# Designing a minibinder against a VRR-NUC domain protein

The target is a VRR-NUC domain-containing protein, and the sequence used here may represent just one of its domains.

Target sequence: MMSEKAFENKIKKFLKEKGCYFLKYNPEYFGIKGTPDLLICCNGYFLGIEVKRETGKPSKLQLKKIEEIKNAGGIAMVLYPSGFEKFKKLIEELWNE

The starting design is a minibinder of 89 residues: PRLTQEQIERALNRYAARRGGLRARVRLVGSTEDSVAIIVTFTRGDLRIRFKFGADWDPDDPAEAVLEVIVLYHFSQYAARLERIEAAR

The two are predicted to dock like this:
């Protein structure tokens, strides 16, 4: 079973290979919770991605933040290792838009 | 790259200019070669919306790319907050 950190690193490597840019949200300064782990720009599209290992469960606050991003017209999701192939196809489609 | 308060504020205001007199002010709480902590305040007339934000990035990424992610994130959050304010009327 892949750890959350190992999966996050796999996502980061893929994003760099595709020429996407990302920030890692850091709650330490303000203690703000729920914001997705990775904030990404691919071809002008904004994505907020909460990274989980396959057995991980998102908090209620994480799900609320995901819905807020989607309501604002962005892309957001909880991303598990089992969803990674679909995620890769989504990113590739953003470059074709 | 180390980002300055002026860089972030200018980037946000470029996008804000398309929104009917919306202005962004930034207070830089901390920064390093690859991280930032900021407080962003959007204002327009009586409207005032504030966000606290901290993030880090690859130090080799160009400043323009990092700024674009910061801007896109904040405008997604601004839109969500504005929708909640208007729904509460």
């Amino acid at each position: 079973m892949m750890s959350e950190k190992a999966f996050e690193n796999k996502i980061k490597k893929f994003l760099k290979e595709k020429g996407c840019y990302f920030l890692k949200y850091n709650p330490e300064y303000f203690g703000i919770k729920g914001t997705p782990d990775l904030l990404i720009c691919c071809n002008g599209y904004f994505l907020g991605i909460e990274v989980k290992r396959e057995t991980g469960k998102p908090s209620k606050l994480q799900l609320k933040k995901i819905e807020e991003i989607k309501n604002a017209g962005g892309i957001a999701m909880v991303l598990y290792p089992s969803g990674f192939e679909k995620f890769k196809k989504l990113i590739e489609e953003l470059w074709n838009e | 790259p180390r980002l300055t308060q002026e860089q972030i504020e200018r980037a946000l205001n470029r996008y804000a200019a398309r929104r009917g007199g919306l202005r962004a002010r930034v207070r830089l709480v901390g920064s390093t070669e690859d991280s930032v902590a900021i407080i962003v305040t959007f204002t327009r007339g009586d409207l005032r919306i504030r966000f606290k934000f901290g993030a880090d990035w690859d130090p080799d990424d160009p400043a323009e790319a990092v700024l674009e992610v910061i801007v896109l994130y904040h405008f997604s959050q601004y839109a969500a907050r504005l929708e909640r304010i208007e729904a509460a009327r």

The site on the target centres on strands bearing Tyr21, Phe22, Leu23, Leu39, Cys41 and Phe46. Around this largely hydrophobic surface, helices present the aromatic Tyr29 and Phe30 and the charged Lys16, Lys65 and Glu68. The binder meets it with three strands, a loop and helix 2.

Every structure here is computed, and effects on binding are likewise judged by a model rather than measured. Each step mutates the best design so far, called the template, and is compared with it. Mutations always refer to binder residues.

## 1. p.Val69Ile

With p.Val69Ile, the modelled interaction gets much stronger. In helix 2, the binder's valine rests against target Tyr21, Leu23 and Leu39. Isoleucine keeps these partners and also reaches target Phe22, Ile40 and Cys41. Its extra carbon probably fills the hydrophobic centre better, outweighing the contacts that binder Leu72 and Ser76 lose with target Cys41 and Phe46. This variant becomes the template.

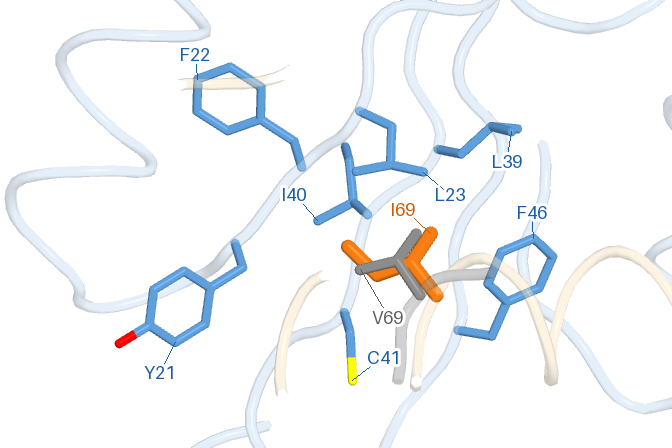
Binder p.Val69Ile among target Tyr21, Phe22, Leu23, Leu39 and Cys41, with the old side chain gray, the new one orange and target residues blue. In every panel, a dashed line is a polar contact in that particular model; the description keeps to bonds found in a majority of the models.

## 2. p.Ser35Ile, p.Phe53Lys and p.Ile70Lys

Combining p.Ser35Ile, p.Phe53Lys and p.Ile70Lys makes the modelled interaction much weaker, and the binder can no longer be placed reliably. In the template, Ser35 has no stable partner, while Phe53 and Ile70 both cover target Leu23, with Phe53 also meeting target Leu39. Burying lysine charges there is probably costly, although the mutations cannot be judged separately.

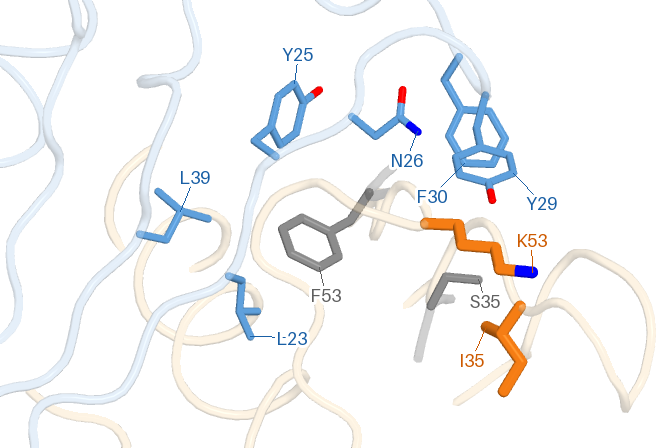
Binder p.Phe53Lys and p.Ser35Ile, overlaid on the template's pose, with target Leu23, Tyr25, Tyr29 and Leu39.

## 3. p.Ala65Ile

The mutation p.Ala65Ile weakens the modelled interaction. Both side chains touch target Tyr21 from helix 2, but binder Asp58 and Glu68 stop packing against target Lys16 and Cys41, respectively. The branched residue finds no new partner and may nudge its neighbours away, so alanine stays.

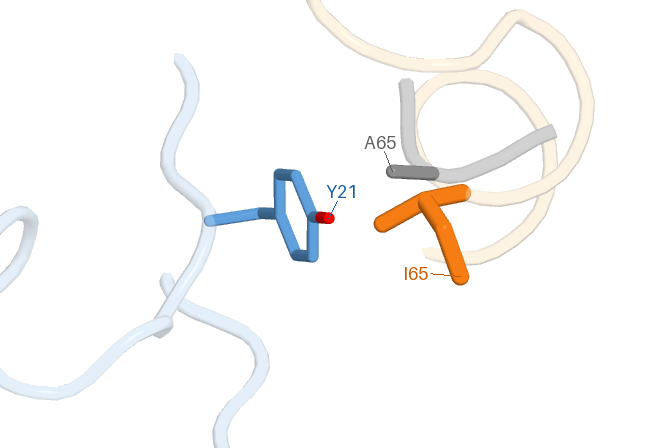
Binder p.Ala65Ile beside target Tyr21.

## 4. p.Glu68Arg

After p.Glu68Arg, the modelled interaction is much weaker. Binder Glu68, in helix 2, lies against target Cys41, whereas the arginine variant has no trustworthy bound arrangement. Reversed charge or added length could be responsible, but there are no new contacts to interpret.

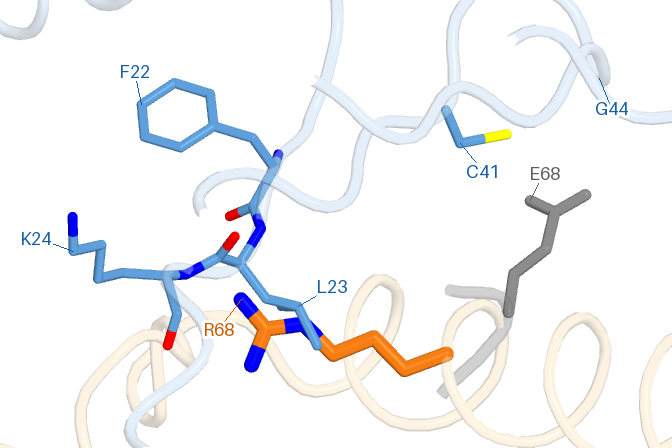
Binder p.Glu68Arg, superimposed on the template's pose, near target Cys41 and Gly44.

## 5. p.Lys52Arg, p.Gly54Lys and p.Ile70Leu

Together, p.Lys52Arg, p.Gly54Lys and p.Ile70Leu give a weaker modelled interaction. Binder Arg52 and Leu70 preserve the contacts with target Phe30 and Leu23. In strand 3, Lys54 keeps glycine's backbone hydrogen bond to target Asn26 and adds packing there, but binder Ala37 loses target Tyr29. A long side chain may crowd this closely paired edge, though it is not tested alone. The template is unchanged.

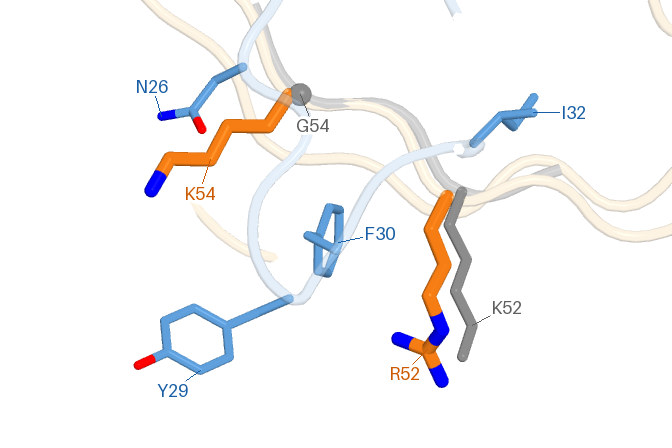
Binder p.Gly54Lys and p.Lys52Arg with target Asn26, Tyr29, Phe30 and Ile32.

## 6. p.Trp57Tyr, p.Ser76Asn and p.Arg84Glu

This step introduces p.Trp57Tyr, p.Ser76Asn and p.Arg84Glu, and the modelled interaction gets stronger. In the binder's loop, Tyr57 takes over tryptophan's contact with target Leu23. In helix 2, Ser76 only grazes the target, but the longer Asn76 lies against target Phe46 and Ile69 and hydrogen-bonds to the latter's backbone. Binder Glu84 gives up arginine's salt bridge to target Glu68.

Elsewhere, binder Asp56 gains a hydrogen bond to target Asn26 and binder Leu72 regains target Cys41, while some packing against target Lys16, Lys24 and Glu68 disappears. The asparagine's amide is a plausible contributor, but the gain belongs to the set. All three mutations enter the template.

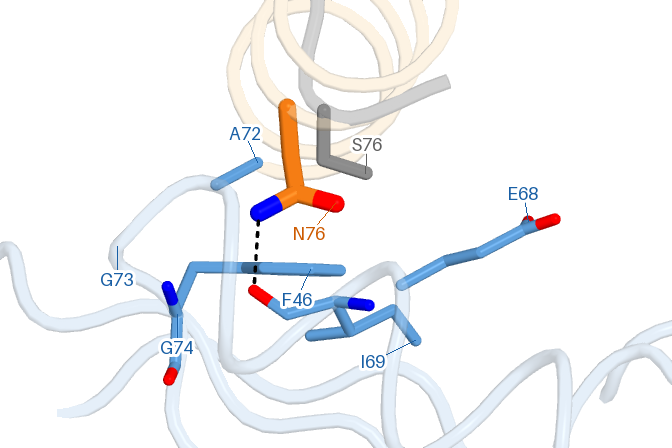
Binder p.Ser76Asn with target Phe46, Ile69 and Ala72.

## 7. p.Tyr57Phe

Making p.Tyr57Phe leaves the modelled interaction about the same. Either ring rests on target Leu23, suggesting that the hydroxyl matters little at this loop position. The template keeps tyrosine.

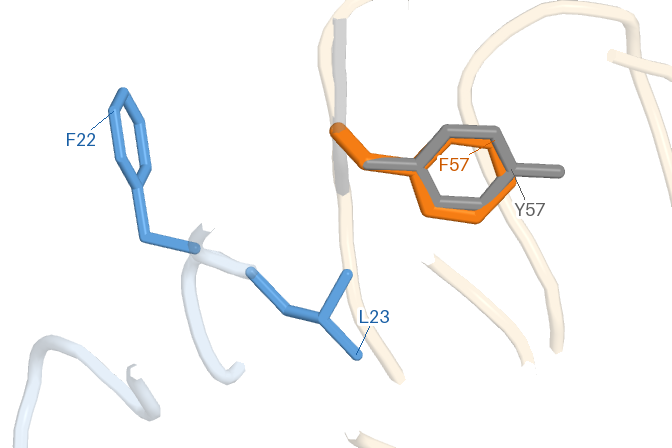
Binder p.Tyr57Phe beside target Phe22 and Leu23.

## 8. p.Glu68Arg

Applied to the current template, p.Glu68Arg makes the modelled interaction weaker. Arginine maintains the contact with target Cys41. Further along helix 2, Glu84 gains a salt bridge to target Lys64, while Gln77 loses its hydrogen bond to target Lys65. Glutamate is thus preferred on both templates and stays, although its local contact does not explain why.

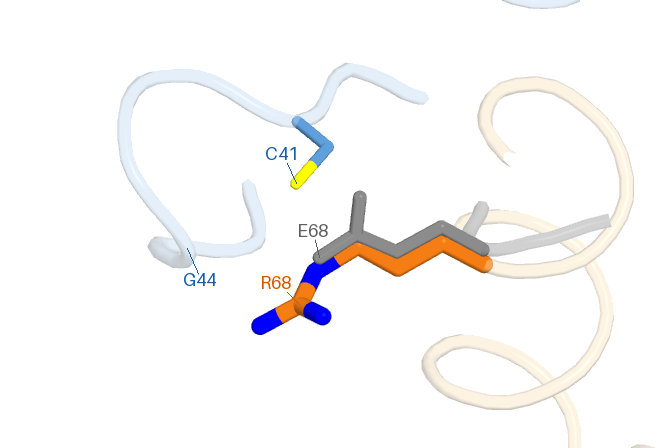
Binder p.Glu68Arg next to target Cys41 and Gly44.

## 9. p.Ile38Val, p.Asp61Thr and p.Gln77Val

With p.Ile38Val, p.Asp61Thr and p.Gln77Val, the modelled interaction becomes much weaker. Binder position 38 still skims target Phe30, and position 61 still meets target Tyr21. In helix 2, Val77 replaces glutamine's hydrogen bond to target Lys65 with packing against target Lys65 and Ile69. Binder Asn76 also leaves target Ile69, moving its hydrogen bond to the backbone of target Gly74. Disturbing these polar contacts is a likely cause, and the set is dropped.

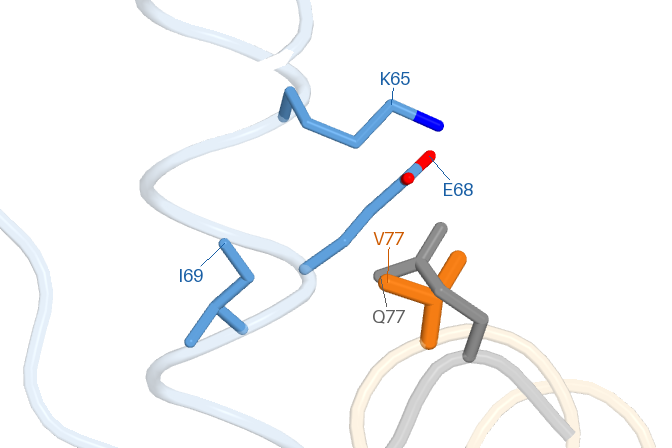
Binder p.Gln77Val with target Lys65, Glu68 and Ile69.

## 10. p.Ala37Met, p.Lys52Asn and p.Ala55Asn

The set p.Ala37Met, p.Lys52Asn and p.Ala55Asn greatly weakens the modelled interaction, leaving no dependable complex. On the template's strands, Ala37 sits against target Tyr29 and Phe30, Lys52 against target Phe30, and Ala55 against target Leu23. The alanines may occupy spaces too tight for larger residues, and an amide is a poor match for leucine, but no single mutation can be blamed.

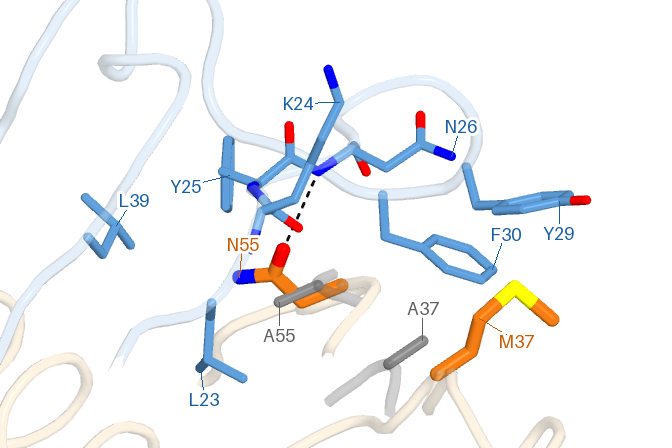
Binder p.Ala55Asn and p.Ala37Met with target Leu23, Tyr29 and Phe30.

## 11. p.Ala80Ser

After p.Ala80Ser, the modelled interaction is essentially unchanged. Both small residues only brush target Glu68 and Ala72 from helix 2, so the added hydroxyl seems to have little to do. Alanine is retained.

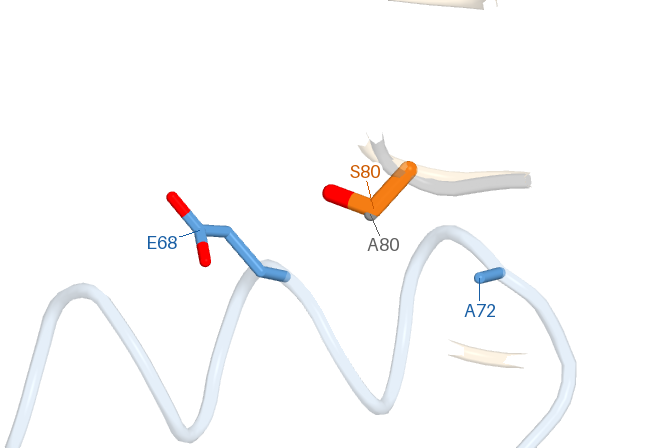
Binder p.Ala80Ser near target Glu68 and Ala72.

## 12. p.Gly30Ser, p.Ile38Val and p.Asp61Thr

Introducing p.Gly30Ser, p.Ile38Val and p.Asp61Thr strengthens the modelled interaction, and all three join the template. In strand 1, Ser30 lightly touches target Tyr29, where glycine has no stable contact. Binder Val38 remains at the fringe of target Phe30, and binder Thr61 touches target Tyr21 less than aspartate does.

These marginal contacts do not explain the gain. However, two of the mutations also appear in step 9, which adds to the suspicion that p.Gln77Val causes the loss there.

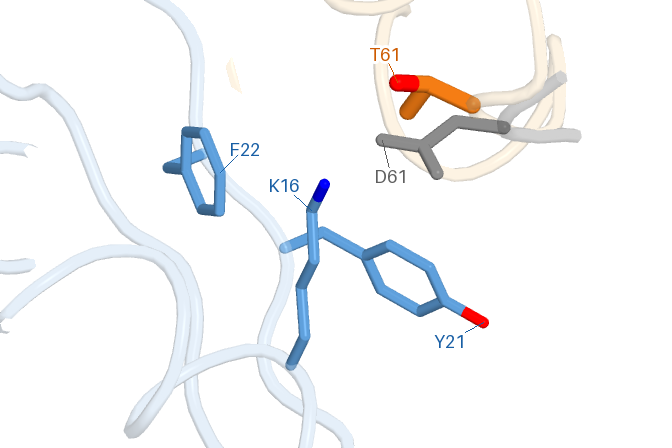
Binder p.Asp61Thr with target Lys16, Tyr21 and Phe22.

## 13. p.Phe53Thr, p.Gly54Lys and p.Val66Ile

When p.Phe53Thr, p.Gly54Lys and p.Val66Ile are combined, the modelled interaction gets weaker. Binder Phe53 spans target Leu23, Tyr25 and Leu39, whereas the smaller threonine reaches only Tyr25. Binder Ile66 keeps valine's contact with target Leu23. As in step 5, binder Lys54 adds packing against target Asn26, and binder Ala37 loses target Tyr29, now along with Phe30. Both the missing ring and crowding by lysine may contribute. None of these mutations is kept.

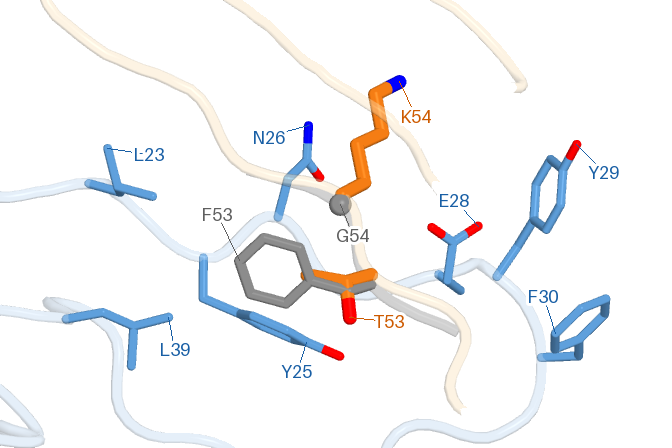
Binder p.Gly54Lys and p.Phe53Thr with target Leu23, Tyr25, Asn26, Tyr29 and Leu39.

## 14. p.Asp56Asn, p.Thr61Ser and p.Tyr73Phe

The mutations p.Asp56Asn, p.Thr61Ser and p.Tyr73Phe yield a much weaker modelled interaction. In strand 3, Asn56 keeps the hydrogen bonds to target Lys24 and Asn26, but loses packing against Asn26 and the hydrogen bond to target Tyr29. Binder Ser35 also loses its bond to that tyrosine.

Binder Ser61 still grazes target Tyr21, and binder Phe73 still meets target Thr35, Leu39 and Phe46. The contacts point to aspartate's carboxylate, a better hydrogen-bond acceptor than an amide, although the other mutations may also matter. The template stands.

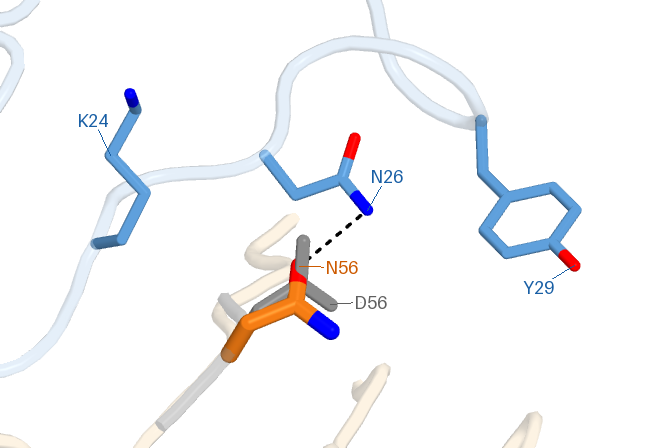
Binder p.Asp56Asn with target Lys24, Asn26 and Tyr29.

## 15. p.Phe53Tyr

With p.Phe53Tyr, the modelled interaction holds about level. The ring keeps target Tyr25 and Leu39 and exchanges target Leu23 for Thr35. Binder Thr61 settles against target Tyr21, while binder Lys52, Asp56 and Tyr73 lose their respective links to target Ile32, Tyr29 and Thr35. These changes appear to balance, so the Asp56 bond to target Tyr29 is unlikely to explain step 14 by itself. Phenylalanine stays.

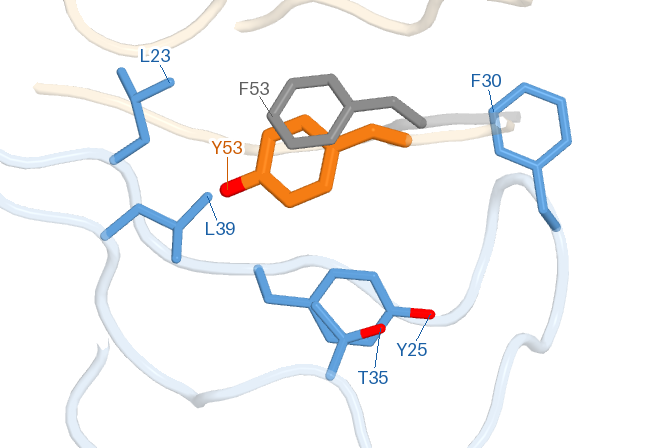
Binder p.Phe53Tyr among target Leu23, Tyr25, Thr35 and Leu39.

## 16. p.Ile39Val, p.Pro62Ala and p.Ile69Val

Applying p.Ile39Val, p.Pro62Ala and p.Ile69Val makes the modelled interaction far weaker, and the binder's placement becomes uncertain. Each mutation trims a nonpolar contact: binder Ile39 with target Phe30, binder Pro62 with target Tyr21, and binder Ile69 with the central patch. Reversing step 1 probably contributes, but the starting design docks with valine there, so the other changes may add to the loss.

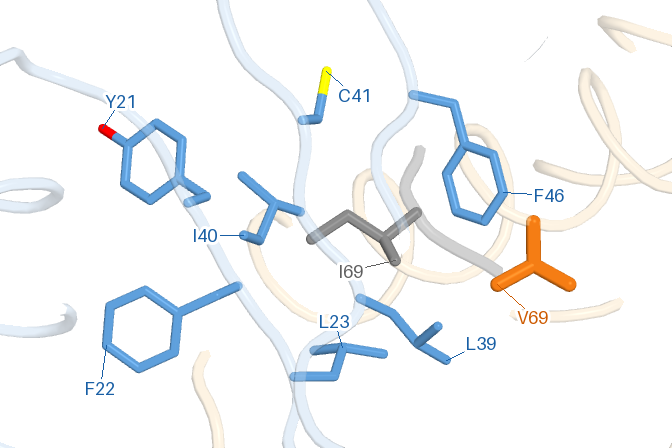
Binder p.Ile69Val, placed in the template's pose, with target Tyr21, Phe22, Leu23, Leu39 and Cys41.

## 17. p.Ile69Glu

On its own, p.Ile69Glu leaves the modelled interaction much weaker, with no credible docking arrangement. The template's isoleucine nestles among target Tyr21, Phe22, Leu23, Leu39 and Cys41. Glutamate would presumably have to shed water there without finding a compensating charge. Isoleucine remains.

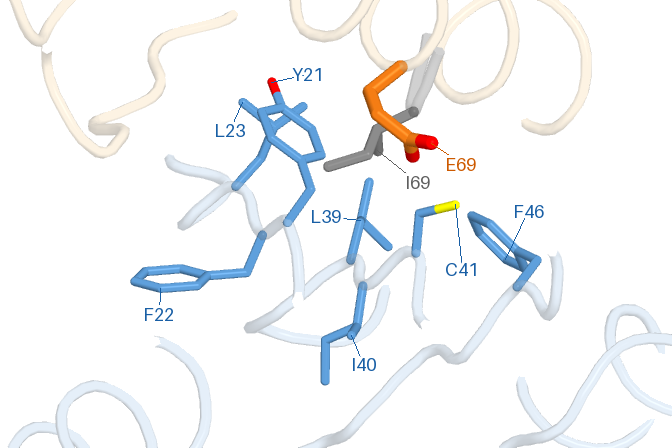
Binder p.Ile69Glu with target Tyr21, Phe22, Leu23, Leu39 and Cys41.

## 18. p.Asp58Leu

Following p.Asp58Leu, the modelled interaction weakens sharply. The binder's loop exchanges a salt bridge to target Lys16 for packing against target Phe22, and binder Thr61 gains firmer contact with target Tyr21. The added packing apparently cannot replace the charge pair, so aspartate stays.

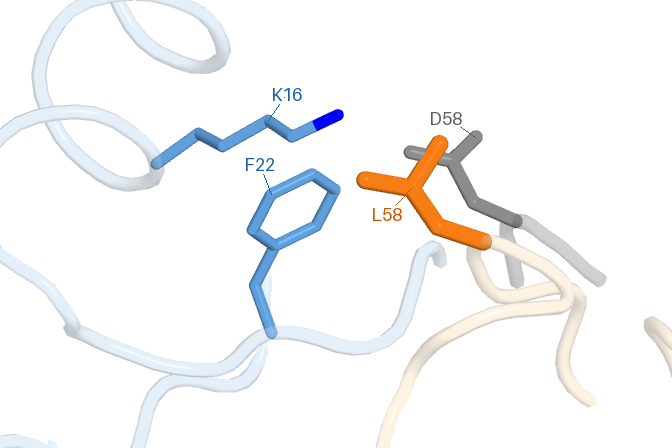
Binder p.Asp58Leu with target Lys16 and Phe22.

## What this target wants from a binder

The best design carries p.Val69Ile from step 1; p.Trp57Tyr, p.Ser76Asn and p.Arg84Glu from step 6; and p.Gly30Ser, p.Ile38Val and p.Asp61Thr from step 12. Its modelled interaction is much stronger than that of the starting design, and its interface is predicted with confidence.

Final sequence: PRLTQEQIERALNRYAARRGGLRARVRLVSSTEDSVAVIVTFTRGDLRIRFKFGADYDPDTPAEAVLEIIVLYHFNQYAARLEEIEAAR

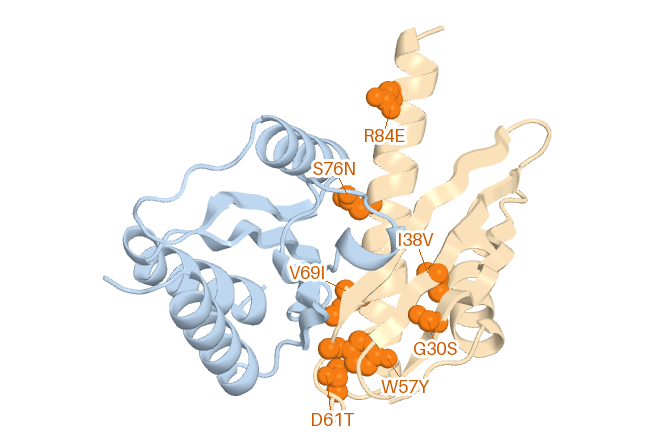
The whole final complex, with the target pale blue, the binder pale orange and side chains that differ from the start as orange spheres.

At the centre, the predictions favor a close hydrophobic fit. The clearest case is binder position 69, where isoleucine suits the patch around target Leu23 and Leu39 far better than valine or glutamate. Nearby, binder positions 53 and 57 accept either phenylalanine or tyrosine, while binder Leu72 and Tyr73 cover target Phe46.

Around that centre, the predictions favor specific polar partners, most clearly binder Asp58 opposite target Lys16. Combined mutations also support keeping binder Asp56 beside target Asn26 and Tyr29, binder Asn76 at the backbone of target Ile69, and binder Gln77 at target Lys65.

Where the chains lie close, small residues appear preferable: alanine at binder position 65 and, less certainly, Ala37, Gly54 and Ala55. The predictions argue against enlarging these, placing charges on the hydrophobic patch, or putting arginine at binder position 68.